Interviewer: The target is a Paenibacillus thioredoxin: MPIVELTDATFEEHIRKHPIVLVEFWAPWCKPCTAMTPVMEQLAAEAGGRASIAACNADVNFVAAVRYQLQGIPSLMVFKEGREFARKVGTQPLSVLLGMIESAHEADF

The starting binder is a nanobody: QLQLVESGGGLVQAGGSMRLSCAASRNVDIAGAGWHRQAPGKQRELVAKIYGTLTDYADSVKGRFTISRDNTKNTVYLQMNSLKVEDTAVYYCAALVKDDLRWYWGQGTQVTVSS

Co-folded model of the target and the binder:
């Protein structure tokens, strides 16, 4: 599954539509965000059937930044059933992102 | 620590104008900035954003509100014209700072529009 680009117009519908979504918040001038590109591509290849893998340019898409009070970029956030489940600020290795998705699958309501 | 300080709020009659300011407490490189508002019992909504020279507005304020910035003063402005009672809210500024890759949020300033 390709990485889904989220915008202010599409963000909330997307996280409601999919049971588990992992979103990277990034910006084009953010050098640590560049390091996440190959990690996000591999995550989409390995976990795209178990979660929707998405990216959101936080420099121009302010609605999510306001709603979730983003602390910095890159930020990696997992949403479960339309609600924030977990977040990490800063670059993250693939194993951490896979673990966040697995934890969201195992969580019970 | 960097702070965003809003000023300029208060009481104004419907049809009036008001200018809000949001100043960074030190000299920083601001990537994008915006104003959002929250009325009692409502969710916080984005009102206006500025990114470089590009601006964008909520439909409810287009043509009445103007966002601008003065990079020499590290200040973002919201000029509000033709104010309506519906514009009554706490207005918050927010900015993404390139220097440390972080978002900063203001404490808010009350705008009250009376009929």
């Amino acid at each position: 599954m390709p990485i889904v680009e989220l915008t202010d117009a599409t963000f909330e519908e997307h996280i409601r539509k999919h049971p588990i979504v992992l979103v990277e918040f990034w910006a084009p001038w953010c050098k640590p965000c560049t390091a996440m590109t190959p990690v996000m591509e591999q995550l989409a290849a390995e976990a795209g059937g178990r979660a929707s893998i998405a990216a959101c340019n936080a420099d121009v898409n302010f609605v999510a930044a306001v709603r979730y009070q983003l602390q910095g970029i890159p930020s990696l956030m997992v949403f479960k059933e339309g609600r924030e489940f977990a977040r990490k600020v800063g670059t993250q290795p693939l194993s951490v992102l896979l673990g966040m998705i697995e934890s969201a699958h195992e969580a019970d309501f | 620590q960097l702070q965003l300080v809003e000023s300029g709020g208060g009481l104004v009659q419907a049809g009036g104008s008001m200018r809000l300011s949001c100043a960074a407490s030190r000299n920083v490189d601001i990537a994008g900035a915006g104003w959002h508002r929250q009325a009692p019992g409502k969710q916080r909504e984005l009102v206006a954003k500025i990114y470089g020279t590009l601006t964008d507005y909520a439909d409810s304020v287009k043509g009445r509100f103007t966002i601008s910035r003065d990079n020499t003063k590290n200040t973002v402005y919201l000029q509000m014209n033709s104010l309506k009672v519906e514009d009554t809210a706490v207005y918050y500024c927010a900015a993404l700072v390139k220097d440390d890759l972080r978002w900063y949020w203001g404490q808010g300033t009350q705008v009250t529009v009376s009929s």

With each chain numbered sequentially, where do they meet?

Designer: The nanobody covers target loops around Trp29, Asp59 and Ile73, plus a helix bearing Phe62, Ala65 and Val66. All three of its CDR loops take part, along with some framework. Nothing here is measured in a lab: both the structures and the effects of mutations are computed.

Interviewer: Each mutant is compared with the best design so far, the reference. What does L96T do in CDR3?

Designer: It is predicted to weaken binding greatly. Leu96 rests against target Trp29, and with threonine no reliable binding pose emerges. The shorter, more polar side chain probably covers that ring poorly.

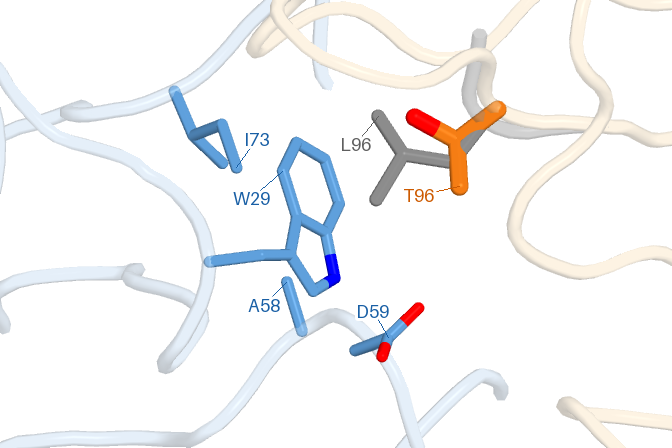
L96T laid onto the reference pose, with the old side chain gray, the new one orange, and target Trp29, Ala58, Asp59 and Ile73 blue. Here and below, any dashes link polar atoms that lie close in one sampled model; only those that persist from model to model count as bonds in the text.

Interviewer: And A94E, in the same loop?

Designer: The calculation strongly disfavors it. Ala94 only grazes target Phe62, yet glutamate leaves the complex uncertain, perhaps because it pushes a charge against a hydrophobic surface.

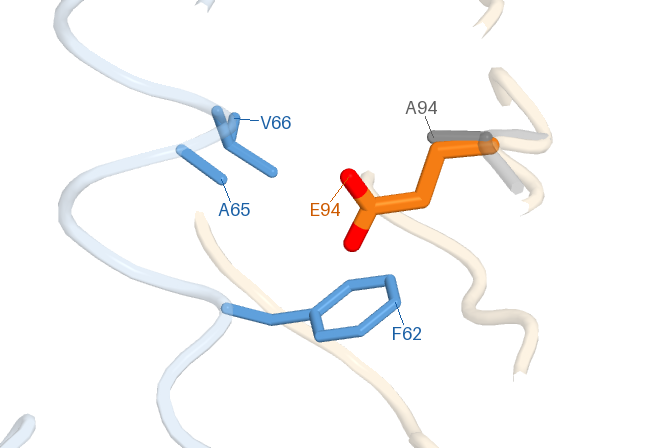
A94E on the reference pose, with target Phe62, Ala65 and Val66.

Interviewer: What about W103T, also in CDR3?

Designer: That is predicted to destabilize the complex severely. Trp103 lies against target Ala58, Phe62, Ala65 and Leu70, and its backbone hydrogen-bonds to that of Gln71. The mutant cannot be placed reliably, and threonine is presumably too small for this hydrophobic patch.

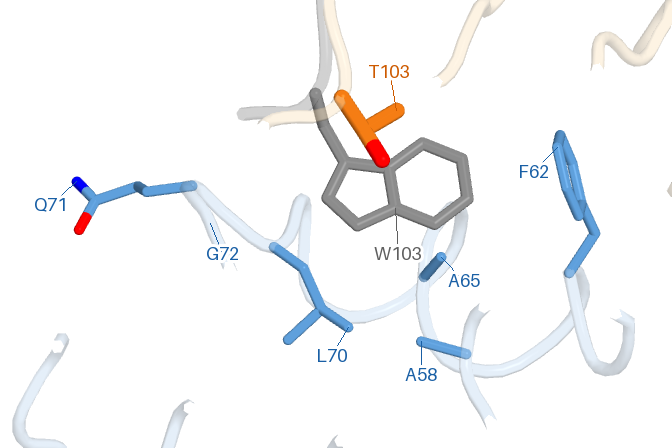
W103T on the reference pose, with target Ala58, Phe62, Ala65 and Leu70.

Interviewer: How does Y51R fare in CDR2?

Designer: It is predicted to strengthen binding and becomes the reference. Tyrosine contacts target Asp59 and Val60. Arginine gives up Val60 but adds a salt bridge to Asp59, and that charge pairing likely explains the gain.

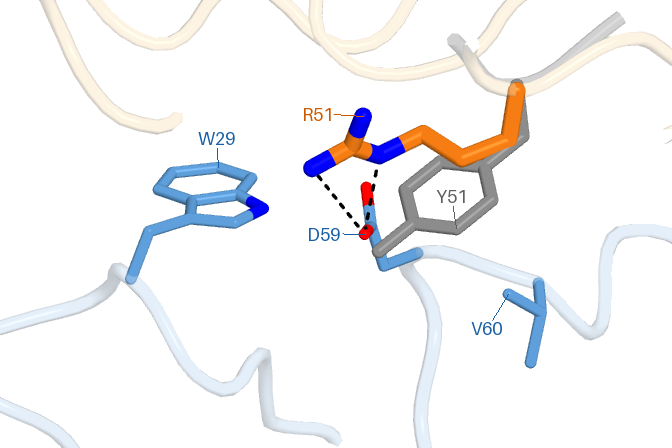
Y51R with target Trp29, Asp59 and Val60.

Interviewer: And L101T, in CDR3?

Designer: This mutant is predicted to bind more weakly. Leu101 covers target Trp29, Cys30 and Pro32 and shares a backbone hydrogen bond with Ile73. Threonine keeps that bond and adds another to the Ile73 backbone, while binder Arg51 reaches target Val60. Apparently these do not repay the lost hydrophobic packing.

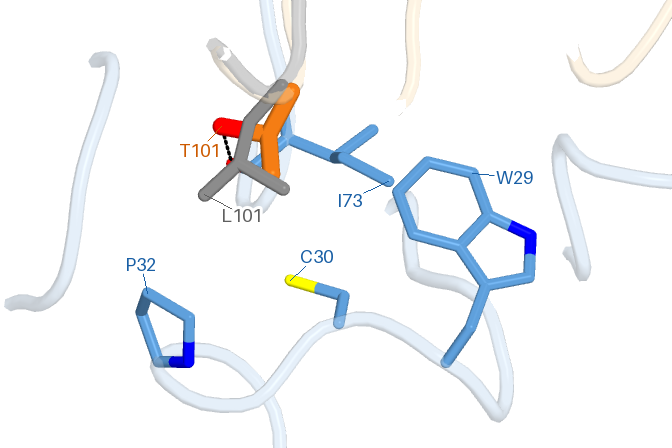
L101T with target Trp29, Cys30, Pro32 and Ile73.

Interviewer: What about L101Y?

Designer: It is predicted to boost binding, so it joins Arg51 in the reference. Tyrosine preserves leucine's contacts and backbone bond and also leans on target Ile73. Its broad ring seems to cover this surface more fully.

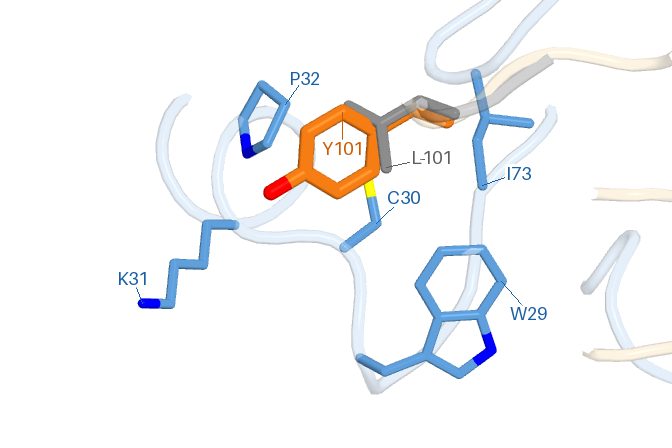
L101Y with target Trp29, Cys30, Lys31, Pro32 and Ile73.

Interviewer: What happens with L96F?

Designer: Predicted binding diminishes sharply. In this reference Leu96 touches target Trp29, Ala58 and Ile73, and so does phenylalanine. In the framework, Arg44 gains target Val66 while Leu46 loses target Val63. The bulkier ring may shift the binder, though the contacts hardly explain so large a drop.

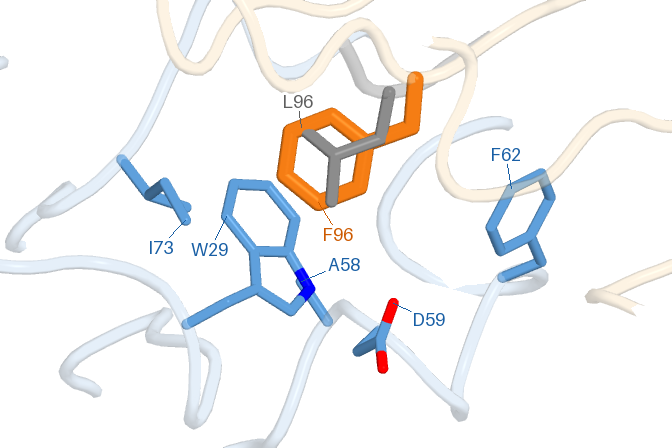
L96F with target Trp29, Ala58, Asp59, Phe62 and Ile73.

Interviewer: And Y101S?

Designer: It is predicted to weaken binding. Serine retains the backbone bond and contact with target Ile73 but no longer reaches Trp29, Cys30 or Pro32, the likely cost of a short side chain. Binder Trp103 also loses target Gly72.

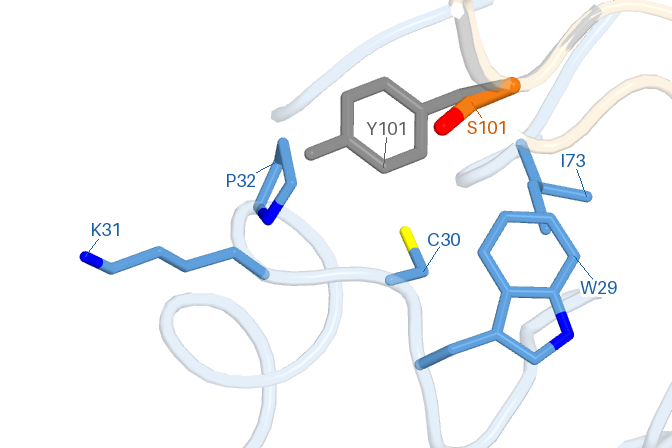
Y101S with target Trp29, Cys30, Pro32 and Ile73.

Interviewer: What does A31H do in CDR1?

Designer: That mutant is predicted to bind far more weakly. Histidine keeps alanine's contact with target Trp29 and adds hydrogen bonds to Trp29 and Asp59, while binder Leu46 loses target Val63. Accommodating the ring may cost more than those bonds return.

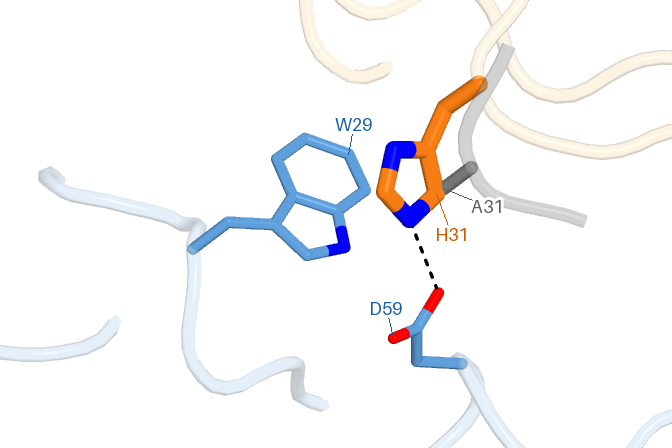
A31H with target Trp29 and Asp59.

Interviewer: And G34R, also in CDR1?

Designer: It is heavily disfavored by the calculation. Gly34 just brushes target Phe62, and arginine yields no dependable pose. There is probably no room for a long, charged side chain.

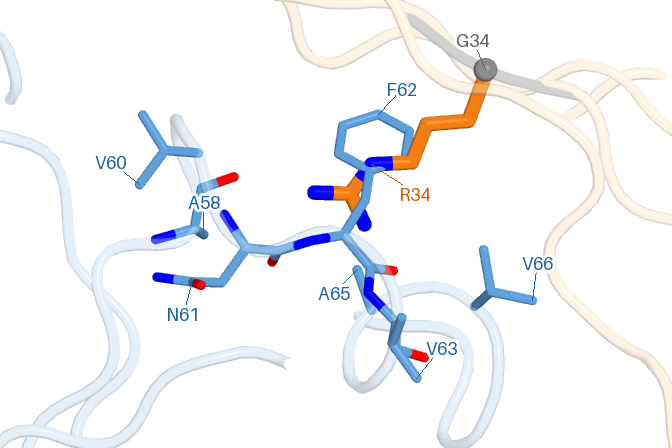
G34R on the reference pose, with target Val60, Phe62, Val63 and Val66.

Interviewer: How about Y101K?

Designer: It is predicted to diminish binding greatly. Tyrosine spans target Trp29, Cys30, Pro32 and Ile73, whereas lysine leaves the arrangement in doubt. A flexible, charged chain seems a poor match for that nonpolar surface.

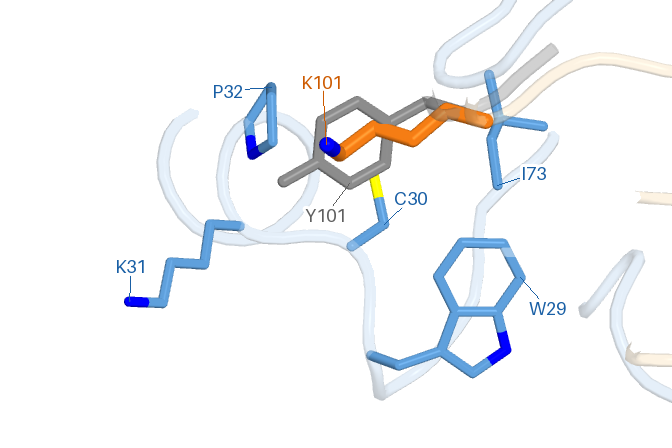
Y101K with target Trp29, Cys30, Lys31, Pro32 and Ile73.

Interviewer: And L96Y?

Designer: The calculation strongly disfavors it. Leucine's fit against target Trp29, Ala58 and Ile73 gives way to an uncertain complex. As with phenylalanine, the ring may be too bulky.

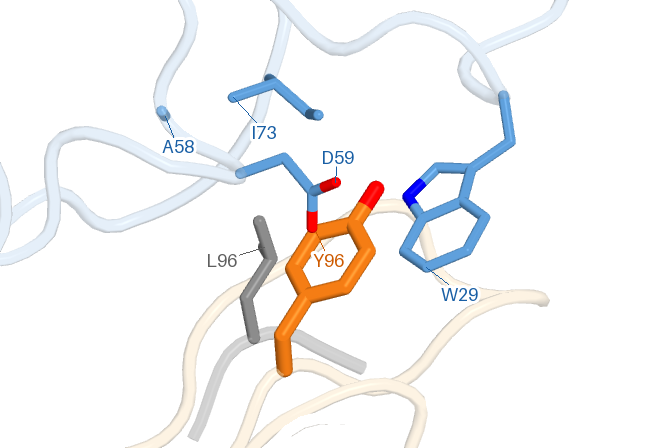
L96Y with target Trp29, Ala58, Asp59 and Ile73.

Interviewer: What about V97G, next door in CDR3?

Designer: It is predicted to destabilize the complex greatly. Val97 scarcely meets target Trp29 and glycine makes no consistent contact, so contacts do not explain this. Glycine may loosen the loop that positions Leu96 and Tyr101.

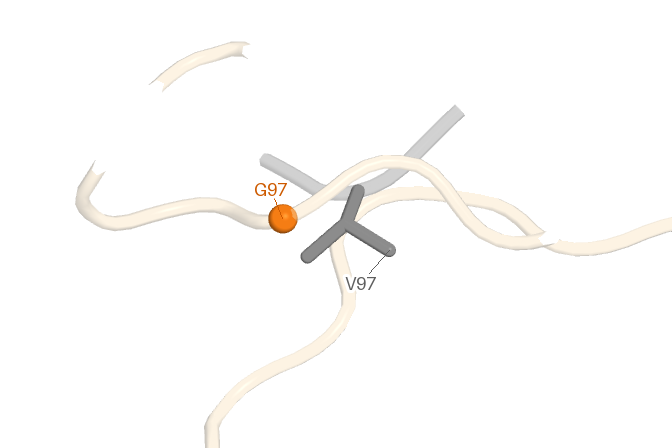
Close-up of V97G in the binder.

Interviewer: How does L96T fare on the current reference?

Designer: It is again predicted to bind far more weakly. Where leucine nestles against target Trp29, Ala58 and Ile73, threonine gives no trustworthy pose, even with Arg51 and Tyr101 in the binder.

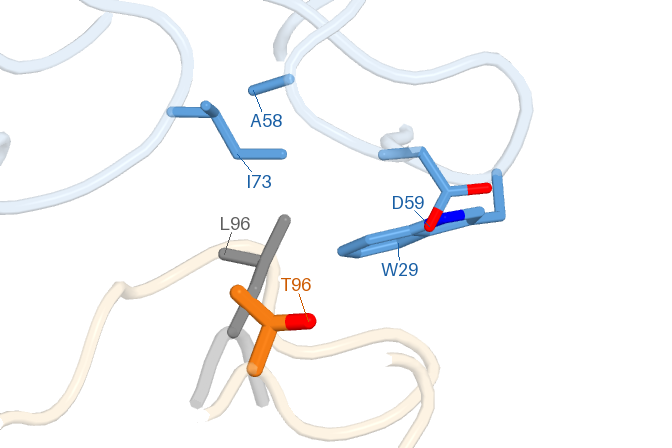
L96T on the reference pose, with target Trp29, Ala58, Asp59 and Ile73.

Interviewer: And W103F?

Designer: It is predicted to stabilize the complex and is carried forward. Phenylalanine keeps tryptophan's contacts with target Ala58, Phe62, Ala65, Leu70, Gln71 and Gly72, including the backbone bond. Target Asp59 now also touches binder Leu96 and hydrogen-bonds to the backbone of binder Gly32. The smaller ring may let the binder settle closer while still filling the patch.

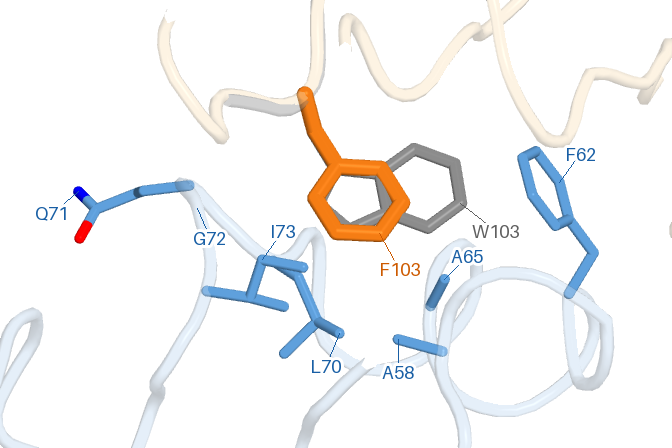
W103F with target Ala58, Phe62, Ala65, Leu70, Gln71 and Gly72.

Interviewer: What does A31V do?

Designer: It is predicted to weaken binding. Valine, like alanine, touches target Trp29, but the bond from binder Gly32 to target Asp59 disappears. Together with histidine, this suggests that space at position 31 is tight.

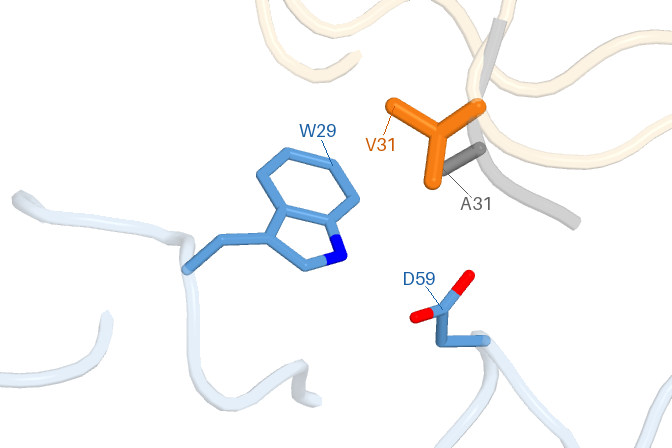
A31V with target Trp29 and Asp59.

Interviewer: And G32V, beside it in CDR1?

Designer: This mutant is predicted to bind more tightly and becomes the reference. Valine trades glycine's backbone bond to target Asp59 for packing against Asp59 and Phe62, and binder Ala94 also settles on Phe62. The added hydrophobic contact seems to outweigh two further losses: binder Lys49's salt bridge to target Asp8, and binder Leu96's contact with Asp59.

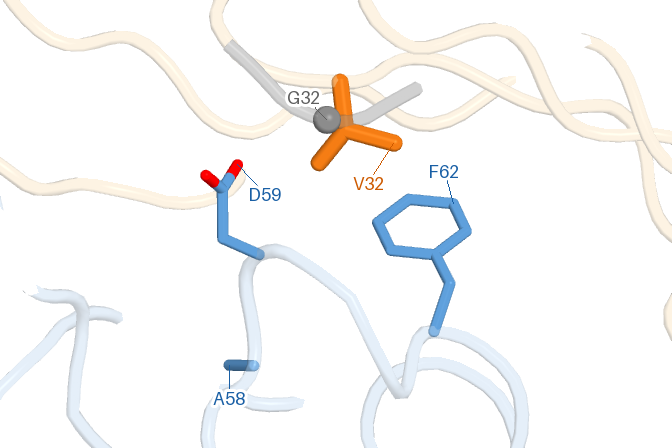
G32V with target Ala58, Asp59 and Phe62.

Interviewer: Which design ranks best overall?

Designer: The one combining G32V, Y51R, L101Y and W103F. Its interface is confidently modelled, and it is predicted to bind far more tightly than the start: QLQLVESGGGLVQAGGSMRLSCAASRNVDIAVAGWHRQAPGKQRELVAKIRGTLTDYADSVKGRFTISRDNTKNTVYLQMNSLKVEDTAVYYCAALVKDDYRFYWGQGTQVTVSS

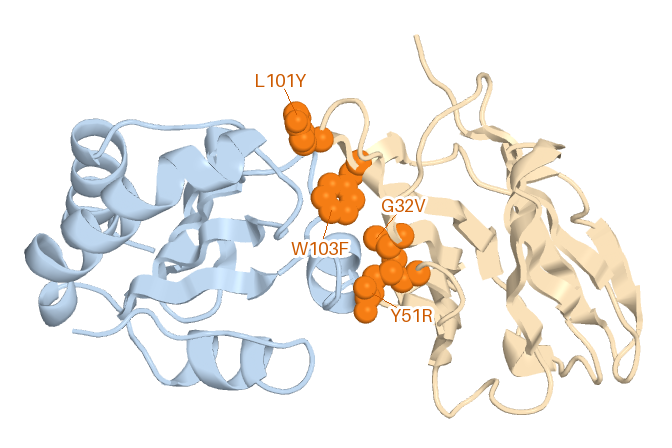
The whole complex, with the target pale blue, the binder pale orange and the side chains changed by G32V, Y51R, L101Y and W103F as orange spheres.

Interviewer: So what does this target want from a binder?

Designer: The predictions favor hydrophobic side chains of closely matched size, chiefly in CDR3. That means leucine at 96 against target Trp29 and Ile73, tyrosine at 101 across Trp29, Cys30, Pro32 and Ile73, and phenylalanine at 103 against Phe62, Ala65 and Leu70. Backbone hydrogen bonds to target Gln71 and Ile73 accompany this packing.

Elsewhere they favor alanine at 31, valine at 32 against target Phe62, and arginine at 51 beside target Asp59, although its salt bridge is absent from the final model. They disfavor long, charged residues at binder positions 34 and 94, threonine or aromatic rings at 96, glycine at 97, small polar residues at 101 and 103, and lysine at 101. Extra hydrogen bonds are not enough for a predicted gain where the fit suffers.